Mutating a nanobody against a Beggiatoa Sel1 repeat protein

A tyrosine stands out on the helical surface of our target, a Sel1 repeat family protein from Beggiatoa, in a site that also offers aliphatic side chains, glutamates and arginines. The binder is a 123-residue nanobody. Nothing here is measured: structures and binding outcomes alike are computed.

Target sequence: MMNLEKTDFSKTYWQAEQGNAEAQYQLGLMYSEGEATQQNFDRALFWLSKAARQGHPKAHYSLVLLRQIQRTQKRALQ

Starting nanobody: QVQLQESGGGLVQAGGSLRLSCTASGRLSSDYVLGWFRQAPGKDREFVAAITWGGGSTDNAGSVKGRFTISRDNAKNTVYLQMNSLKPEDTAVYYCAAADIGGSLSLRAKTYWGQGTQVTVSS

The predicted pose of the binder on its target:
């Protein structure tokens, strides 16, 4: 059961460290969006990659989207 | 706003090939990511391949790497999935997807889905 924002992140992080692919995927999303933690694209890529290597059905797609986000942000700064 | 229509599915023998098409009926900016997912009976919908609309960069799931190739024709508003060396395990409904990354800059960006096309690979 999810409680508060802080509890949700801590539980997800612990489960991801234990190898749970869905938790790794969700942790990657949290780092990408800055949900309950400071946004960090490097950490998002790390956790999404771990989920993708386990065959998570959506993680590889999220990596593709994240790279496109980075490209779009770079173009907007030009 | 973006509507997607898949075509090209069917029955094919193992080792054979099939080409899927997905035509978009709305405007696709360079920031869109288009892709293919598949769902076998009793399983979750899973990523197959994606292509960036503007740059044409591609990525494939490990299970189809070397066998499937995604491509696009910007003038026809169409993405393709060339499927070679097909296996019975590739049997699934294949869905086209499009995500407008330029709109939200988020992994939770709105994703548009087609209705799917059945691919059946017999042994």
């Amino acid at each position: 059961m999810m409680n508060l924002e802080k509890t949700d992140f801590s539980k997800t992080y612990w489960q991801a460290e234990q190898g749970n692919a869905e938790a790794q995927y969700q942790l990657g999303l949290m780092y990408s969006e800055g949900e309950a933690t400071q946004q960090n694209f490097d950490r998002a890529l790390f956790w999404l990659s771990k989920a993708a290597r386990q065959g998570h059905p959506k993680a590889h797609y999220s990596l593709v989207l994240l790279r496109q986000i980075q490209r779009t942000q770079k173009r907007a700064l030009q | 706003q973006v509507q997607l229509q898949e075509s090209g599915g069917g029955l094919v023998q193992a080792g054979g090939s099939l080409r899927l098409s997905c035509t978009a009926s709305g405007r696709l900016s360079s920031d869109y990511v288009l892709g293919w997912f598949r769902q076998a009976p009793g399983k979750d919908r899973e990523f197959v391949a994606a292509i960036t609309w503007g740059g044409g960069s591609t990525d494939n799931a490990g299970s189809v790497k070397g066998r499937f190739t995604i491509s696009r024709d910007n003038a026809k508003n169409t993405v393709y999935l060339q499927m070679n060396s097909l296996k019975p395990e590739d049997t699934a409904v294949y869905y086209c997807a499009a995500a407008d990354i330029g709109g939200s800059l988020s992994l939770r960006a709105k994703t548009y889905w087609g209705q799917g096309t059945q691919v059946t690979v017999s042994s």

Numbering runs sequentially along each chain, without an antibody scheme. At the outset, the binder's Phe37, Phe47 and Ala50 lie against that tyrosine, target Tyr61. In CDR3, Ile101 and Leu107 cover target Leu65 and Ile69, while Ser106 and Arg108 reach target Glu33 and Glu35. Each trial mutates the current lead, initially this starting design.

1. The binder is changed by A99L/G102T, and a large impairment of binding is predicted. In CDR3, Ala99 only grazes target Tyr61 and Leu65, and Gly102 grazes target Thr72. The variant cannot be placed reliably. Larger side chains might disturb the loop, but such light contacts do not explain the loss.

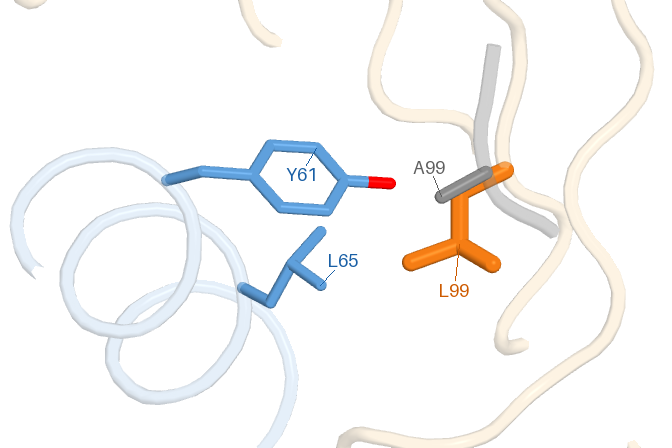
A99L beside target Tyr61 and Leu65, with the old side chain gray, the new one orange and target residues blue. Throughout, dashed lines are the polar contacts of just the one model drawn; the text goes by what most predictions agree on, which may be fewer bonds.

2. The computed effect of I101L/S106G, judged against the current lead, is a reduction in binding. Binder Ile101 rests on target Leu65, Gln68 and Ile69, and binder Ser106 hydrogen-bonds to target Glu33. No dependable pose emerges. Leucine branches differently and glycine lacks the hydroxyl, so either could be responsible.

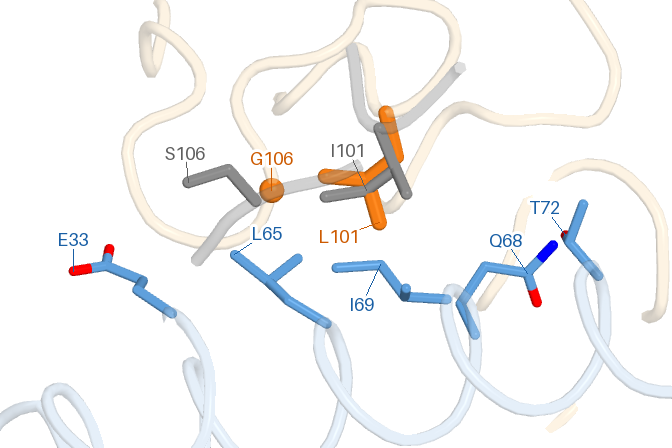
I101L/S106G with target Glu33, Leu65, Gln68 and Ile69.

3. Relative to the current lead, D31Y/L107N makes the predicted interaction much weaker. Binder Leu107 nestles among target Leu29, Leu65, Leu66 and Ile69, probably poor surroundings for a polar amide. In CDR1, tyrosine also removes the charge that pairs Asp31 with target Arg75. The new contacts are uncertain.

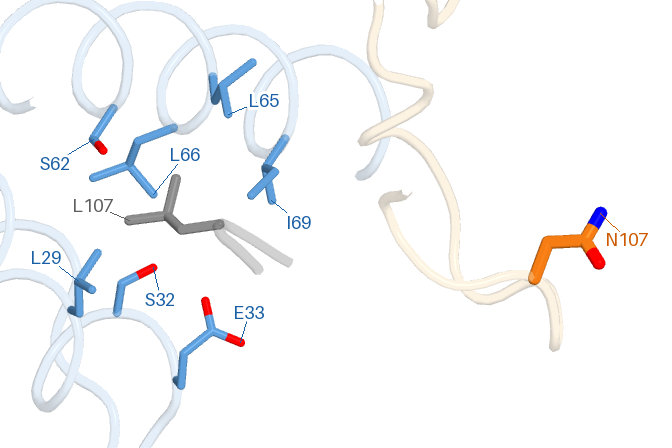
L107N laid onto the earlier pose, among target Leu29, Leu65, Leu66 and Ile69.

4. The I101V/R108E change is predicted to hurt binding badly, and leaves no convincing pose. Binder Arg108 forms a salt bridge with target Glu35, which a glutamate would presumably repel. Valine also shortens the binder side chain covering target Leu65 and Ile69.

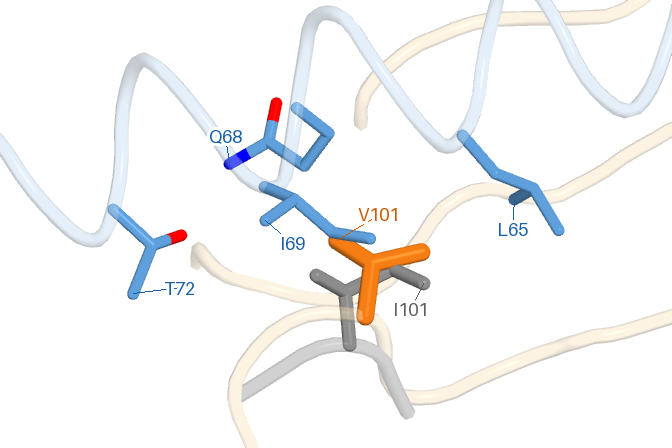
I101V overlaid on the earlier pose, near target Leu65, Gln68 and Ile69.

5. After I101M/L107F, the binder is expected to bind far more loosely. Both original residues touch target Leu65 and Ile69, and both replacements are hydrophobic, yet the variant finds no settled position. This suggests that the patch is sensitive to shape as well as hydrophobicity.

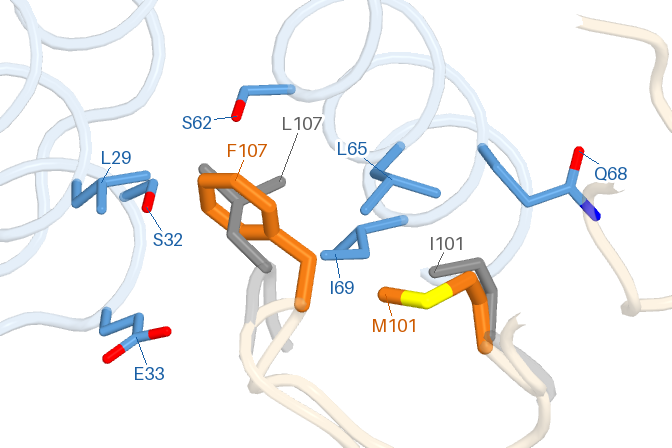
I101M/L107F with target Leu29, Leu65, Gln68 and Ile69.

6. The binder takes D59R/L107R, and a severe impairment follows in the prediction. Asp59 in CDR2 lies against target His60 and Val64. Neither arginine can be located with confidence, but burying a charge among the target leucines around binder position 107 would probably be costly.

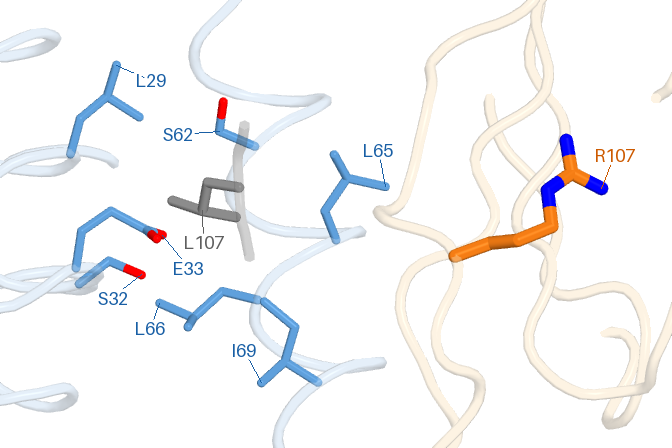
L107R superimposed on the earlier pose, with target Leu29, Glu33, Leu65 and Leu66.

7. The modelled effect of L34A/L107S is a large reduction in binding, with no trustworthy pose. Serine is small and polar, and would likely leave the hydrophobic seat of binder Leu107 unfilled. Leu34 in CDR1 makes no lasting target contact, though trimming it could loosen the nanobody's own core.

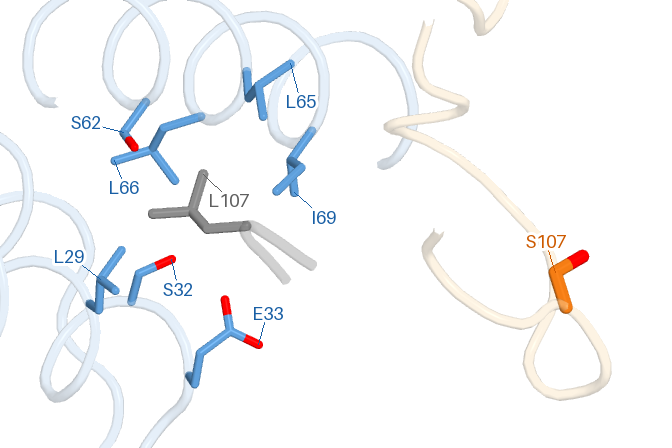
L107S laid onto the earlier pose, amid target Leu29, Leu65, Leu66 and Ile69.

8. Compared with the current lead, D59H/A97V makes the computed interaction much stronger. At the base of CDR3, Ala97 has no steady partner, whereas Val97 reaches target Tyr61. Binder His59 keeps the aspartate's contact with target Val64 but gives up target His60. Added nonpolar surface against the tyrosine is a plausible cause, although removing the acid may matter too. Both mutations are carried forward.

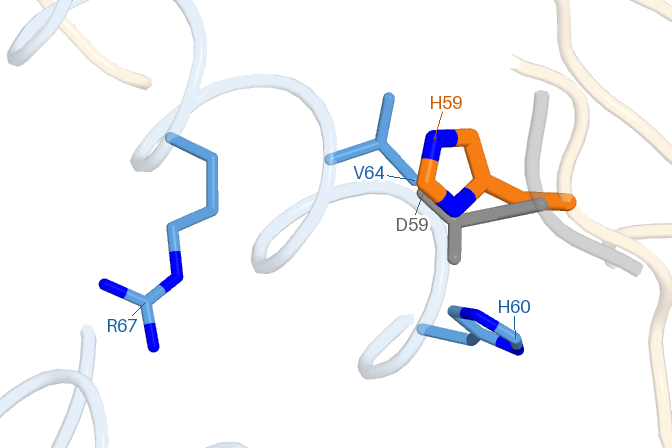
D59H beside target His60, Val64 and Arg67.

9. The I101V/L107H change sharply hurts predicted binding. Both CDR3 side chains that share target Leu65 and Ile69 are altered, one shortened and the other replaced by a polar ring. The resulting arrangement is unclear, but poorer coverage of that hydrophobic patch is a reasonable inference.

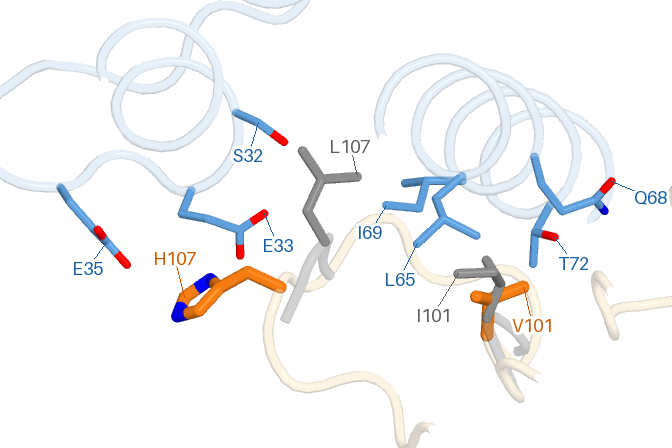
I101V/L107H overlaid on the earlier pose, with target Glu33, Leu65, Gln68 and Ile69.

10. After V97N/L105I, the binder is expected to hold more loosely. Binder Asn97 hydrogen-bonds to target Tyr61 where valine offered packing. In CDR3, Leu105 leans on target Ile69 and Thr72, whereas Ile105 makes a backbone hydrogen bond to target Gln39 instead. Binder Asp31 and Ile101 also lose their packing against target Thr72 and Leu65, respectively. The new hydrogen bonds apparently do not repay these losses.

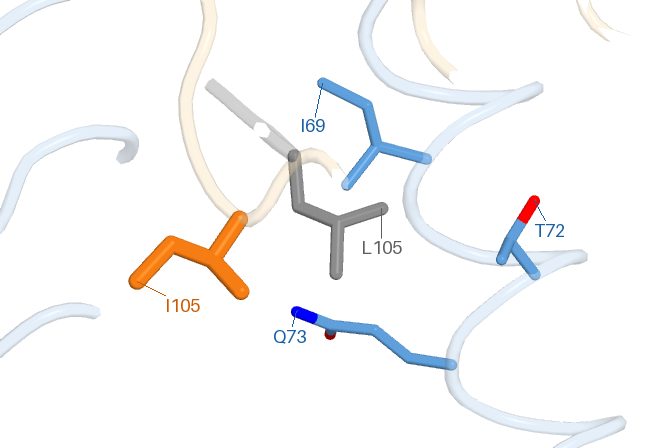
L105I near target Ile69, Thr72 and Gln73.

11. The binder is changed by D31E/L105D, and modelled binding is greatly impaired. Binder Asp31 hydrogen-bonds to target Gln68 and Thr72 and pairs with target Arg75, a network that the longer glutamate may not fit. Aspartate at binder position 105 would bring a charge toward target Ile69. Without a reliable pose, both explanations remain tentative.

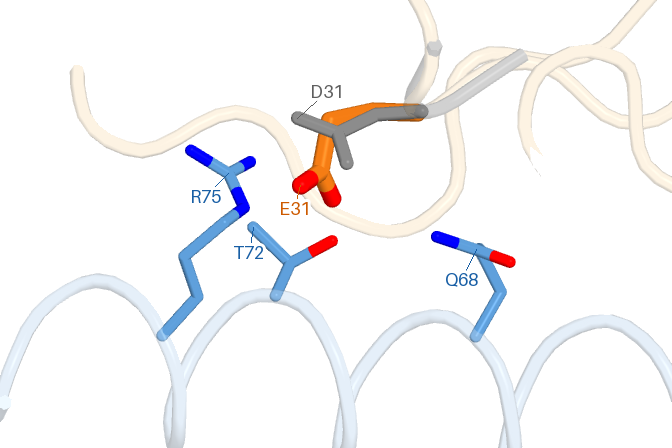
D31E superimposed on the earlier pose, beside target Gln68, Thr72 and Arg75.

12. Judged against the current lead, the predicted effect of I101D/L107F is a steep reduction in binding. An acid and a bulky ring replace the binder's aliphatic contacts with target Leu65 and Ile69, and the complex becomes ill-defined. Charge burial, crowding or both could account for this.

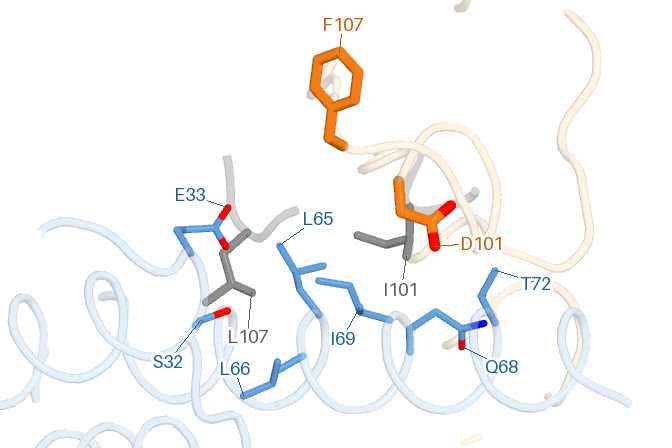
I101D/L107F laid onto the earlier pose, with target Leu65, Leu66, Gln68 and Ile69.

13. Relative to the current lead, A50R/S106G makes the modelled interaction far weaker, with no clear placement. Ala50 in CDR2 now just brushes target Val64, and there may be little room for arginine. Glycine again removes the binder's hydroxyl next to target Glu33.

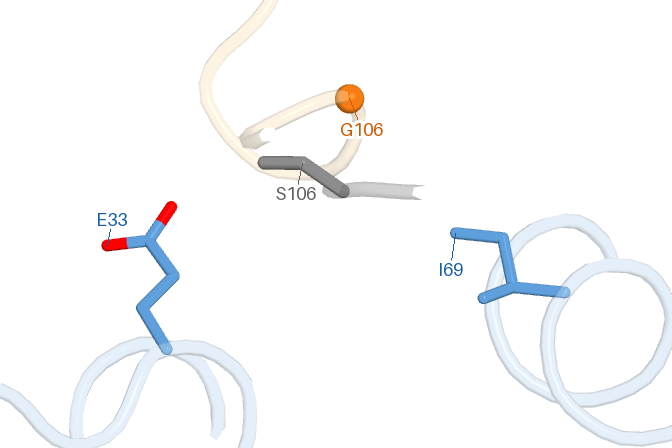
S106G with target Glu33 and Ile69.

14. The T52N/G102L change hurts computed binding. Thr52 in CDR2 skims target Gln68 and Arg71, and asparagine does likewise while also brushing target Val64. Binder Leu102 just reaches target Thr72, where glycine has no steady contact. These marginal differences leave the decline unexplained.

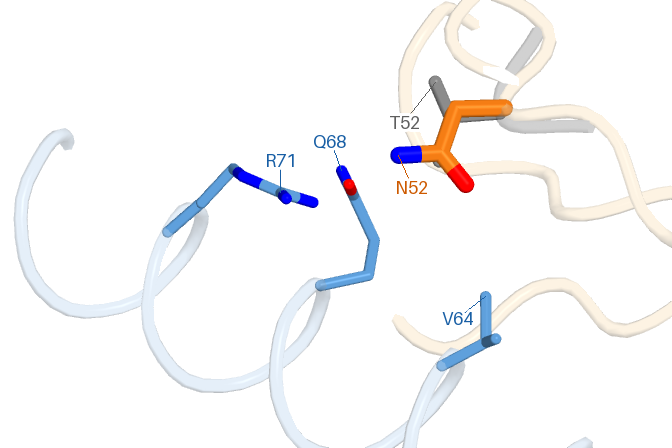
T52N near target Val64, Gln68 and Arg71.

15. After T52P/L107F, much looser binding is expected, and the pose is unresolved. Proline could distort CDR2 near target Gln68 and Arg71. Phenylalanine at binder position 107 has now accompanied large losses with three different partner mutations, suggesting that the ring fits poorly among the target's leucines.

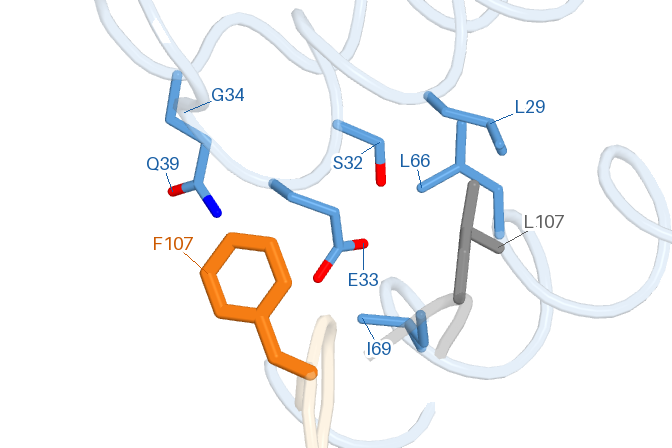
L107F overlaid on the earlier pose, with target Leu29, Glu33, Leu66 and Ile69.

16. The binder takes S30W/T111S, and an enhancement of binding is predicted. Ser30 in CDR1 only grazes target Gln68, whereas Trp30 lies against target Arg71 and Arg75. Indole rings pair well with arginine, which may explain the gain. Binder Asp31 loses its salt bridge to target Arg75 but gains a backbone hydrogen bond to target Gln68, against which binder Thr52 now settles. In CDR3, Ser111 touches target Tyr61 as lightly as threonine does, so its share is unknown. Both mutations join the current lead.

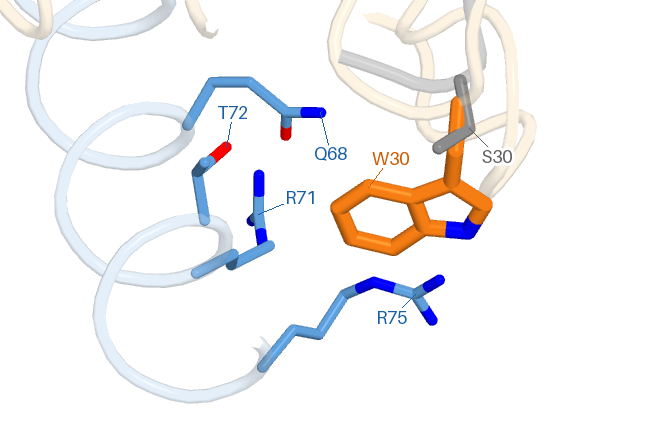
S30W beside target Gln68, Arg71, Thr72 and Arg75.

17. The computed effect of A99D/G103S on binding is an improvement. Where binder Ala99 merely skims target Tyr61 and Leu65, Asp99 presses against both and hydrogen-bonds to the tyrosine. Position 103 in CDR3 has no steady target contact before or after. Binder Val33 and Ala50 close onto target Tyr61, and binder Phe37 onto target Lys58, while binder Trp30, Leu105 and Leu107 lose their packing with target Arg71, Ile69 and Ser62, respectively. A better fit around the tyrosine plausibly outweighs those losses, though neither mutation is tested alone. Both are kept.

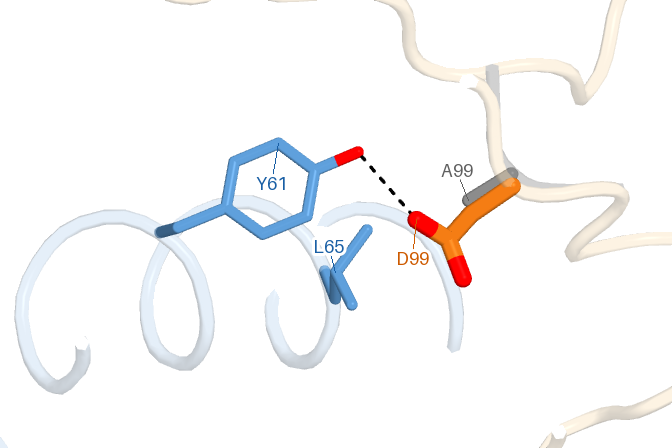
A99D with target Tyr61 and Leu65.

The best design overall comes from trial 17 and carries S30W/D59H/A97V/A99D/G103S/T111S. Its interface is modelled with confidence, and it is predicted to bind far better than the start.

Final nanobody: QVQLQESGGGLVQAGGSLRLSCTASGRLSWDYVLGWFRQAPGKDREFVAAITWGGGSTHNAGSVKGRFTISRDNAKNTVYLQMNSLKPEDTAVYYCVADDIGSSLSLRAKSYWGQGTQVTVSS

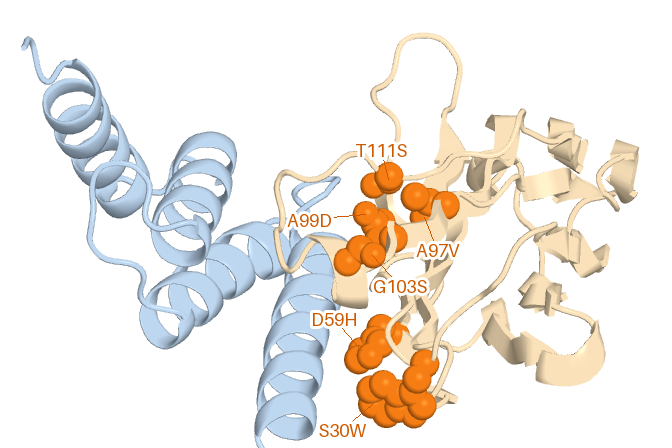
The whole final complex, with the target pale blue, the binder pale orange and side chains that differ from the start as orange spheres.

The predictions favor a binder that surrounds target Tyr61, using aromatic Phe37 and Phe47, small nonpolar Val33, Ala50 and Val97, and a hydrogen-bonding Asp99. Over the target's Leu29, Leu65, Leu66 and Ile69, they favor the binder's branched aliphatic Leu107 and Ile101; every variant replacing either fares worse. At the edges, they favor binder Ser106 and Arg108 facing target Glu33 and Glu35, binder Asp31 and Leu105 at target Thr72, binder His59 on target Val64, and the broad ring of binder Trp30 against target Arg75.

On the binder, they argue against polar, charged or aromatic residues at 107, acids at 101, 105 or 108, arginine at 50 and glycine at 106. Because every mutation comes paired with another, each of these single-position preferences remains an inference.